Mutating a minibinder against a PoNi N-terminal domain-containing protein

The target is a PoNi N-terminal domain-containing protein from the Bacillus cereus group: MLRNKIKNDIYFNEFIDYEEKRIEKFLILVEKVIEERGKDDKGVKNGYIALQGYHFNKLRAMYSAGCSIQTIRDFLPEVINIMEKVWDKESGYIRMLWMISIAVMLNVEDKEFNRLIAMVRKEGLNDYLVNYFIAFRNSEP

The starting minibinder is: MIRVVVDGNTILVTVRLGDKSATFEFNTKNKSPREIIISLMSAMVDFLTEYEDSLSKKDKKLVEIRFVAALSALELVLKGGVNNVTIEVDVKEE

The two are predicted to dock like this:
């Protein structure tokens, strides 16, 4: 299982810093595009899709390095916030699968899990693993 | 093909789809059935992550159906207290 890698590796820290800088840059960029061209501009959608990718790169690195459960739980709301901004059919499926699986594996709070479920329902996602993970989460511990 | 071998306190999972394969080993000593299923779920996510860019939509659906079948079968085995079994899933789509 990959989750138990050493979390304080210097390459891990450099990668996380790189992703965080990209997130900060693109949040500013998207905000500027909204101000200049409106929230419905194609650049806003594309910017949020890129931001989702950067957040997922960070999330996957934290998980693989074996960061504490609480550290990952603390980051999940930020990822959910960015996923709620836009749904991209091409990337949204695998990203939702990751989020649902992490949420179940780490037993995240109902508040965050219900936000993920709301997105699954809103987008009509009908995926065998996503459905299994949701049912598993709802079953008795 | 997904194969889950339960042998005492060890579960060995082999995932195969064409030239793509992975093997996962879990120690189940002092772990609840729920914790064991979560370990298998983690292995499935690891497999999908490794092959994220190379799986076709058809192959992805196929491996997901097999994963669900394997998870369901393992749940029943663990609930029944069975500690020496081989589960093999090679379900075809339609």
């Amino acid at each position: 299982m990959l989750r138990n890698k050493i979390k304080n590796d210097i390459y891990f820290n450099e990668f996380i810093d790189y992703e965080e800088k990209r997130i900060e840059k693109f949040l500013i960029l998207v905000e500027k595009v909204i101000e200049e061209r409106g929230k419905d501009d194609k650049g806003v959608k594309n910017g949020y899709i890129a931001l989702q990718g950067y957040h997922f790169n960070k999330l996957r690195a934290m998980y693989s390095a074996g960061c504490s459960i609480q550290t990952i739980r603390d980051f999940l709301p930020e990822v959910i916030n960015i996923m709620e901004k836009v749904w991209d059919k091409e990337s949204g499926y695998i990203r939702m699968l990751w989020m649902i699986s992490i949420a179940v594996m780490l037993n995240v709070e109902d508040k965050e899990f219900n936000r993920l479920i709301a997105m699954v329902r809103k987008e009509g996602l009908n995926d065998y693993l996503v459905n299994y993970f949701i049912a598993f989460r709802n079953s008795e511990p | 093909m997904i194969r889950v071998v339960v042998d005492g306190n060890t579960i060995l999972v082999t995932v195969r789809l064409g030239d793509k394969s992975a093997t996962f080993e879990f120690n189940t000593k002092n772990k609840s059935p729920r914790e064991i299923i979560i370990s298998l779920m983690s292995a499935m996510v690891d497999f999908l992550t490794e092959y994220e860019d190379s799986l076709s939509k058809k192959d992805k659906k196929l491996v997901e159906i097999r994963f669900v079948a394997a998870l369901s079968a393992l749940e029943l085995v663990l609930k029944g207290g069975v500690n020496n079994v081989t589960i093999e899933v090679d379900v075809k789509e339609e």

Every structure and every effect on binding described here is a computed prediction, and none has been measured.

1. What does E64T, in the binder's second helix, do to the starting design, our first template? Predicted binding is essentially unchanged, and the template stays. Glu64 hydrogen-bonds to the target's Tyr93 and rests against Tyr93 and Leu129, but lies near the like charge of Asp127. Threonine keeps only the Leu129 contact, so relief from repulsion may offset the lost hydrogen bond.

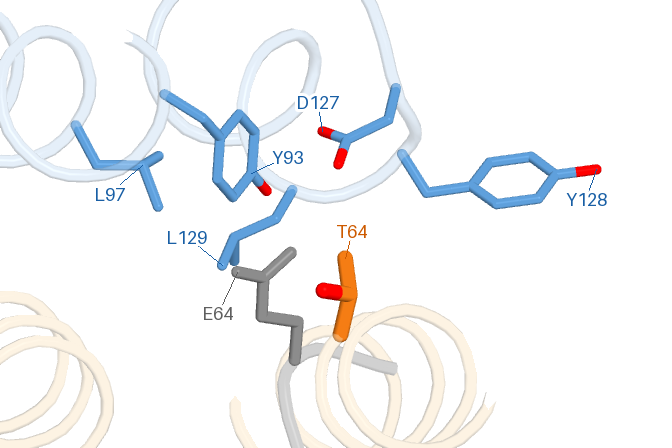
E64T, with the old side chain in gray, the new one in orange, and target residues including Tyr93, Asp127 and Leu129 in blue. Dashes in these pictures mark polar contacts in a single prediction; the text counts only contacts that most of the models share.

2. What if M41G, in the first helix, is paired with E64I? M41G/E64I is a far poorer predicted binder. It cannot be placed reliably on the target, so its contacts are unknown. Glycine removes a side chain that lay against the target's Val104, Phe133 and Phe136, while isoleucine cannot hydrogen-bond to Tyr93. Lost hydrophobic packing is a plausible cause, but this round does not separate the mutations.

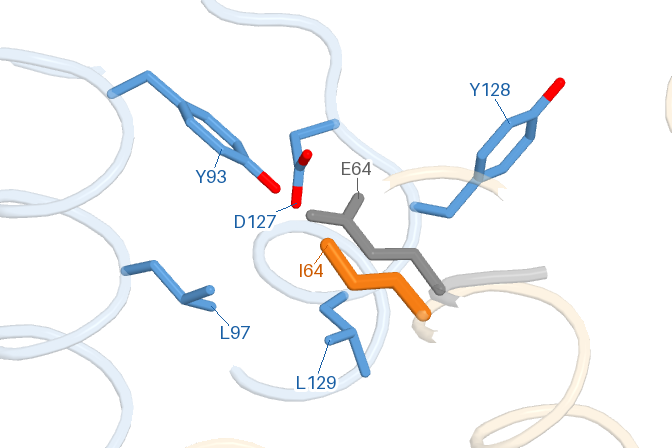
E64I, laid onto the earlier design's pose, near the target's Tyr93, Asp127 and Leu129.

3. How does the second helix take two leucines, F67L/V68L? The pair is predicted to impair binding. The binder's Phe67 and Val68 both touched the target's Leu129, and neither leucine does, although Leu68 still meets Tyr128 and Tyr132. A new salt bridge from the binder's Lys61 to the target's Asp127 apparently cannot make up for the lost packing.

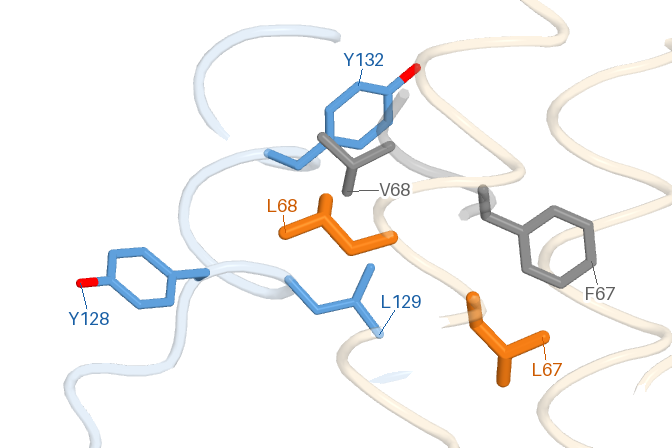
F67L/V68L beside the target's Tyr128, Leu129 and Tyr132.

4. What follows from replacing a serine in each helix, S42V/S72M? The result is a predicted gain, and it becomes the template. Val42 trades serine's hydrogen bond to the target's Tyr63 for packing against Tyr63 and Trp98. Met72 settles against the target's Tyr132, which serine only grazed. Nonpolar side chains plausibly suit these aromatic surfaces, though either mutation could be responsible.

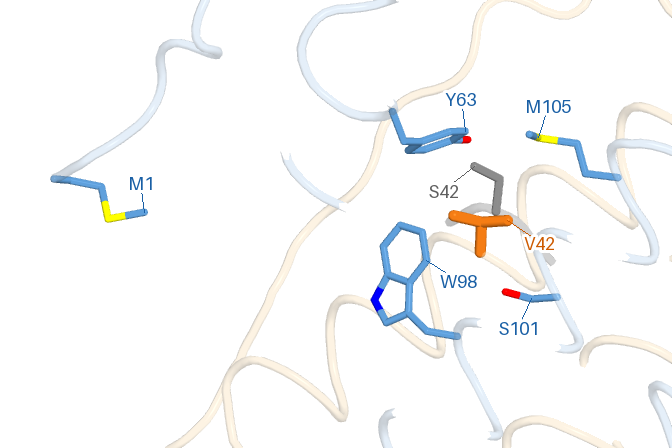
S42V among the target's Tyr63, Trp98, Ser101 and Met105.

5. Does it matter which positive residue sits early in the first helix, as in R34K? The prediction comes out about level, and the template keeps its arginine. Arg34 lies against the target's Phe136 and Pro141, whereas lysine touches only Phe136. The Pro141 contact therefore seems to contribute little.

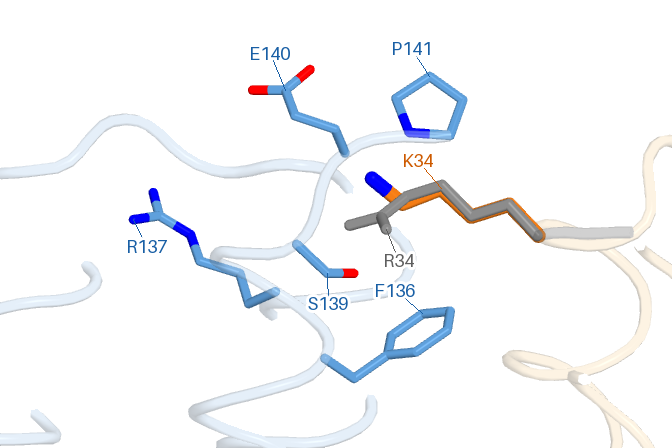
R34K near the target's Phe136, Ser139 and Pro141.

6. Suppose two acidic residues turn hydrophobic: how does D46M/E75L fare? It brings a large predicted loss, with no dependable arrangement of the complex. In the template, Asp46 touches the target's Trp98, and Glu75 hydrogen-bonds to the target's Tyr132 while leaning on Phe136. Leucine cannot make that hydrogen bond, which may matter, but we cannot assign the loss to either mutation.

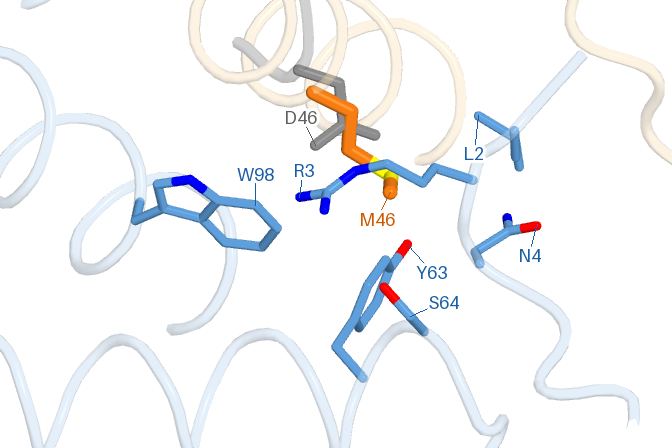
D46M with the target's Leu2, Tyr63 and Trp98.

7. What about M41F/I65N, an aromatic ring in the first helix and an amide in the second? This design comes out behind in the prediction. The binder's Met41 reached the target's Val104, Tyr132, Phe133 and Phe136, but phenylalanine meets only Phe133. Asn65 touches the target's Tyr128, as isoleucine did. The contacts point toward position 41, although a paired change cannot establish that.

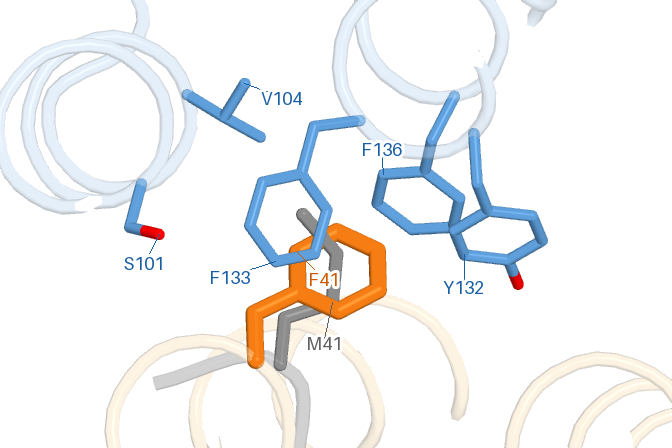
M41F among the target's Val104, Tyr132, Phe133 and Phe136.

8. How does the first helix respond to a new charge, I37E? The mutation makes a poorer predicted binder. Both side chains lie against the target's Phe136, so the contacts alone do not explain the result. One reasonable inference is that a carboxylate, which is costly to strip of water, suits that nonpolar ring less well than isoleucine does.

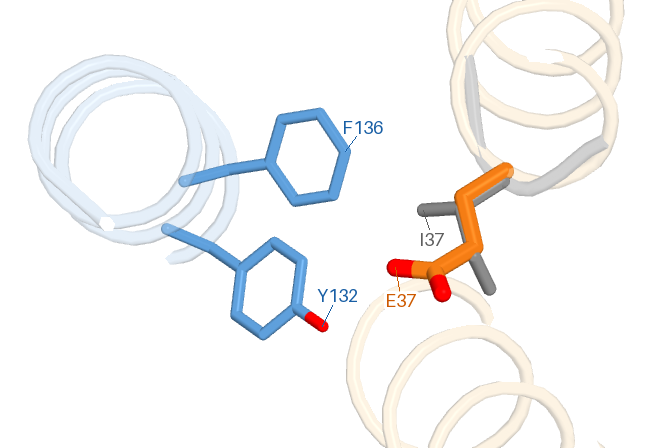
I37E beside the target's Tyr132 and Phe136.

9. What does M41F do on its own? It is predicted to impair binding severely. Phe41 touches the target's Ser101 and Phe133, giving up methionine's contacts with Val104, Tyr132 and Phe136. This time the effect belongs to one position. A flexible methionine can probably thread among these side chains where a rigid ring cannot, so being hydrophobic is not enough.

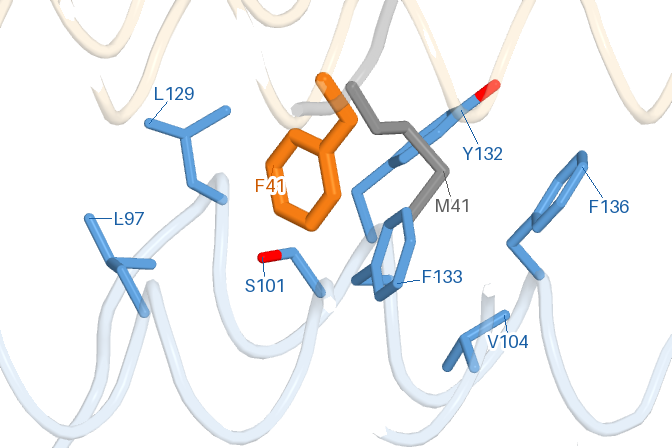
M41F with the target's Ser101, Val104, Phe133 and Phe136.

10. And what does I65N do on its own? It comes out ahead in the prediction and joins S42V/S72M in the template. Asparagine keeps isoleucine's contact with the target's Tyr128, while elsewhere the binder's Leu48 picks up the target's Ile94. The local contacts offer no clear explanation, though a polar amide may be more comfortable here. Round 7's setback can now be traced to M41F.

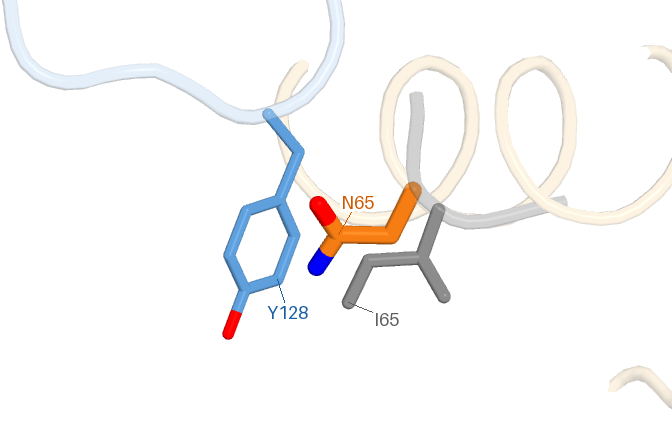
I65N next to the target's Tyr128.

11. What happens when each helix receives a charge, V42E/A69K? The pair is predicted to improve binding, and both mutations enter the template. Val42 lay against the target's Tyr63, Trp98 and Ser101; glutamate hydrogen-bonds to Tyr63 and rests on Met105. Lys69 only brushes the target's Tyr128, where alanine had no stable contact. The binder also shifts, bringing its Met41 onto the target's Met105 and Tyr132 and its Met44 onto Leu129, while its Val45 leaves Leu97 and Phe133. Glutamate may help by combining a polar tip with a stem that can pack, but neither mutation is tested alone.

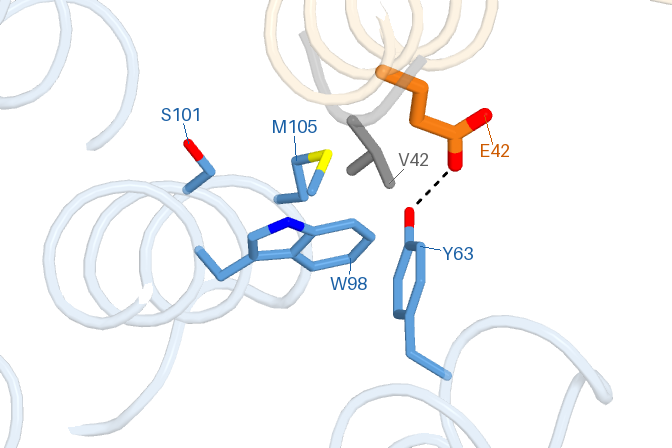
V42E among the target's Tyr63, Trp98, Ser101 and Met105.

12. What comes of a larger side chain in the first helix, I38Y? Predicted binding hardly moves, so the template retains isoleucine. Tyrosine covers the same target residues, Met105 and Phe136. Elsewhere, the binder's Glu75 gains contact with Phe136 while its Met41 loses Met105 and Tyr132. There seems to be room for a ring, but no net reward.

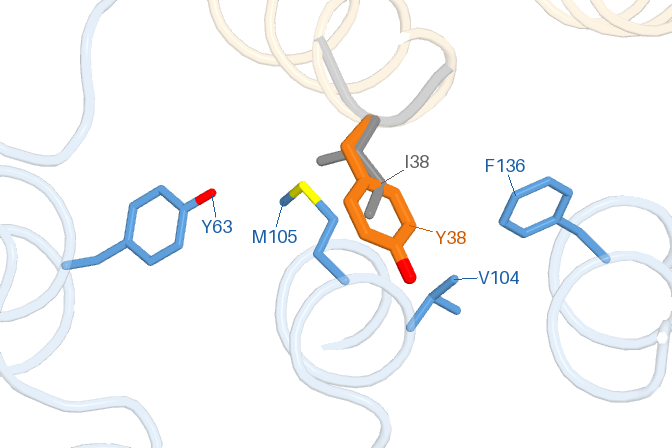
I38Y near the target's Val104, Met105 and Phe136.

13. How does the design fare when neighbouring lysines in the second helix change, K60M/K61D? It falls far behind in the prediction. Met60 keeps lysine's contact with the target's Tyr93, but Asp61 leaves the target's Asn126 and merely skims Tyr128. The binder's Met41, Met44 and Leu48 also lose packing, although its Val45 gains some. A negative charge near the target's Asp127 could be unfavorable, but the two mutations' effects remain entangled.

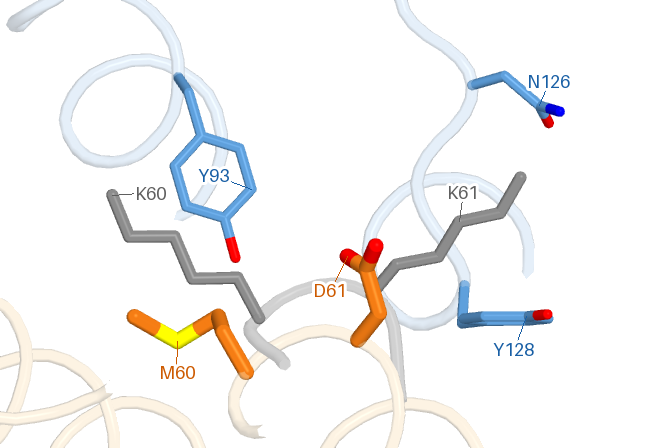
K60M/K61D with the target's Tyr93, Asn126 and Tyr128.

14. What difference does one extra carbon in the first helix make, with V45L? The answer is a large predicted loss. Val45 sits against the target's Trp98, and leucine reaches Leu97 and Ser101 as well. However, the binder's Met41 loses the target's Val104 and Met105, and its Leu48 loses Leu97. The larger side chain may prop its neighbours away from the surface, so extra contacts at one position can mislead.

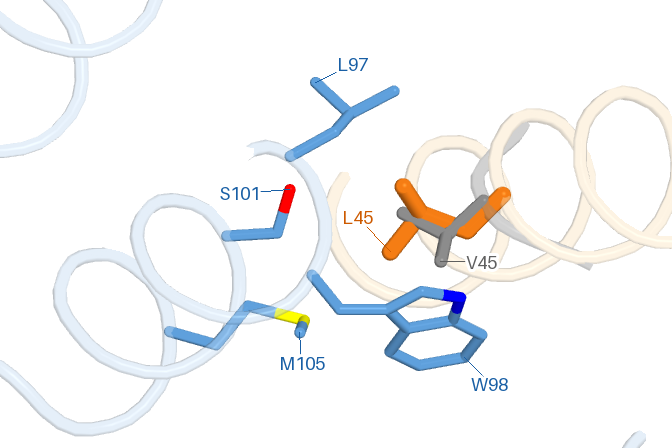
V45L beside the target's Leu97, Trp98 and Ser101.

15. And what about one carbon fewer, with I38V? This mutation is predicted to impair binding. Valine still touches the target's Met105 and Phe136, but the binder's Thr49 loses its hydrogen bond to Trp98, its Leu48 leaves Leu97, and its Met41 leaves Met105. Since tyrosine is tolerated here, position 38 may need at least isoleucine's bulk to seat the helix.

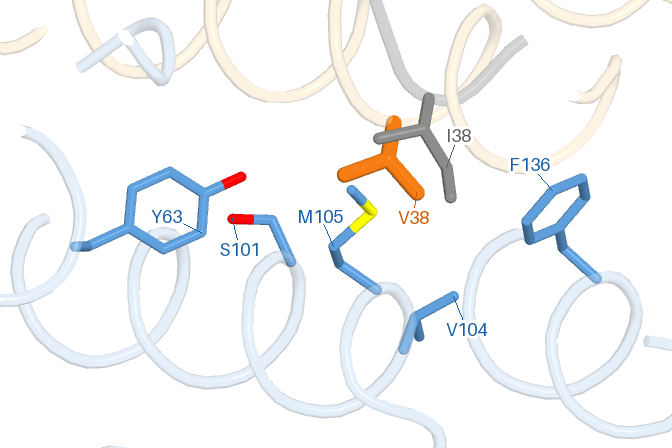
I38V with the target's Val104, Met105 and Phe136.

16. Where does M44W/K57I, with one mutation in each helix, leave the design? It is a much poorer predicted binder. Met44 lay against the target's Leu129 and Phe133, whereas tryptophan meets Leu97. Ile57 scarcely reaches the target's Glu90, and lysine had no lasting contact. The binder shifts, and its Glu42 loses the hydrogen bond to the target's Tyr63. The bulky tryptophan may force that movement, though its effect is not isolated.

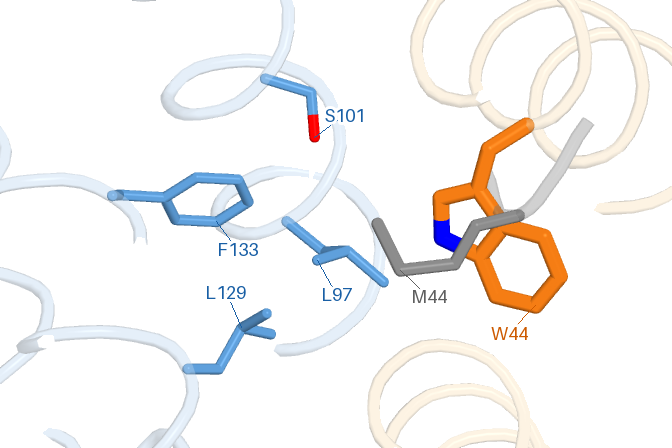
M44W among the target's Leu97, Leu129 and Phe133.

17. How do two mutations seen earlier behave together, as V45L/K60M? They produce a large predicted loss, and the template stands. Leu45 keeps the target's Trp98 and adds Ser101 and Met105, while Met60 gives up Tyr93 and only grazes Ile94. The binder's Met41, Leu48 and Glu52 lose the target's Tyr132, Leu97 and Ile94, respectively. V45L alone is already very costly in the prediction, so we learn little about K60M.

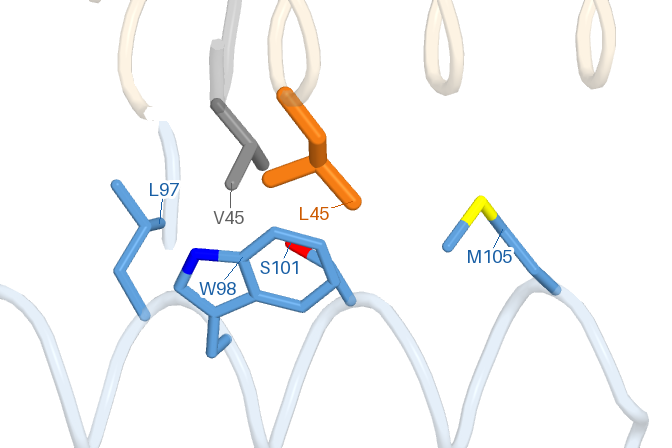
V45L near the target's Trp98, Ser101 and Met105.

The best design is the template from round 11, which carries S42E/I65N/A69K/S72M relative to the start. It is a far better predicted binder than the starting design, with a confidently modelled interface. Its sequence is: MIRVVVDGNTILVTVRLGDKSATFEFNTKNKSPREIIISLMEAMVDFLTEYEDSLSKKDKKLVENRFVKALMALELVLKGGVNNVTIEVDVKEE

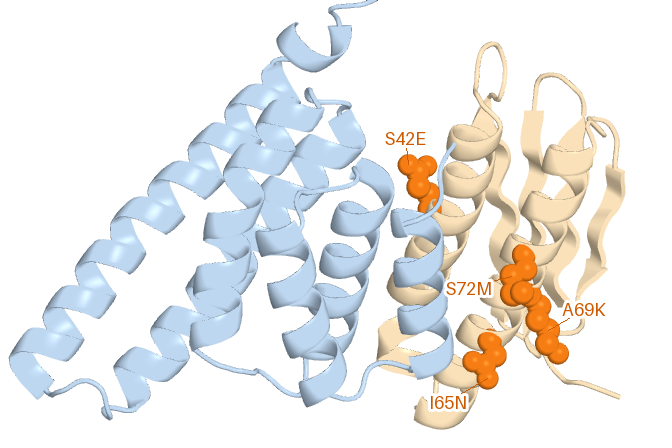
The whole final complex, with the target in pale blue, the binder in pale orange, and side chains that differ from the start as orange spheres.

What, then, does this target want from a binder? The predictions favor a first helix with closely fitted hydrophobic side chains. At its centre, a flexible Met41 lies among the target's Val104, Met105, Tyr132, Phe133 and Phe136. The binder's Ile37 and Ile38 cover Phe136, its Met44 meets Leu129 and Phe133, its compact Val45 rests on Trp98, and its Leu48 rests on Leu97. Alongside, the binder's Glu42 and Thr49 hydrogen-bond to the target's Tyr63 and Trp98.

On the second helix, the favored design sets nonpolar Val68, Leu71 and Met72 against the target's Tyr132, with polar groups on either side. The binder's Glu64 hydrogen-bonds to the target's Tyr93 and Asn126, its Asn65 to Asn126, and its Glu75 to Tyr132.

The predictions tolerate lysine at binder position 34, tyrosine at 38 and threonine at 64, but argue against glutamate at 37, valine at 38 and, above all, phenylalanine at 41 or leucine at 45. They also disfavor M41G/E64I, F67L/V68L, D46M/E75L, K60M/K61D and M44W/K57I, though these are judged only as pairs. Overall, they favor side chains whose size and shape let the neighbouring residues stay seated on the target.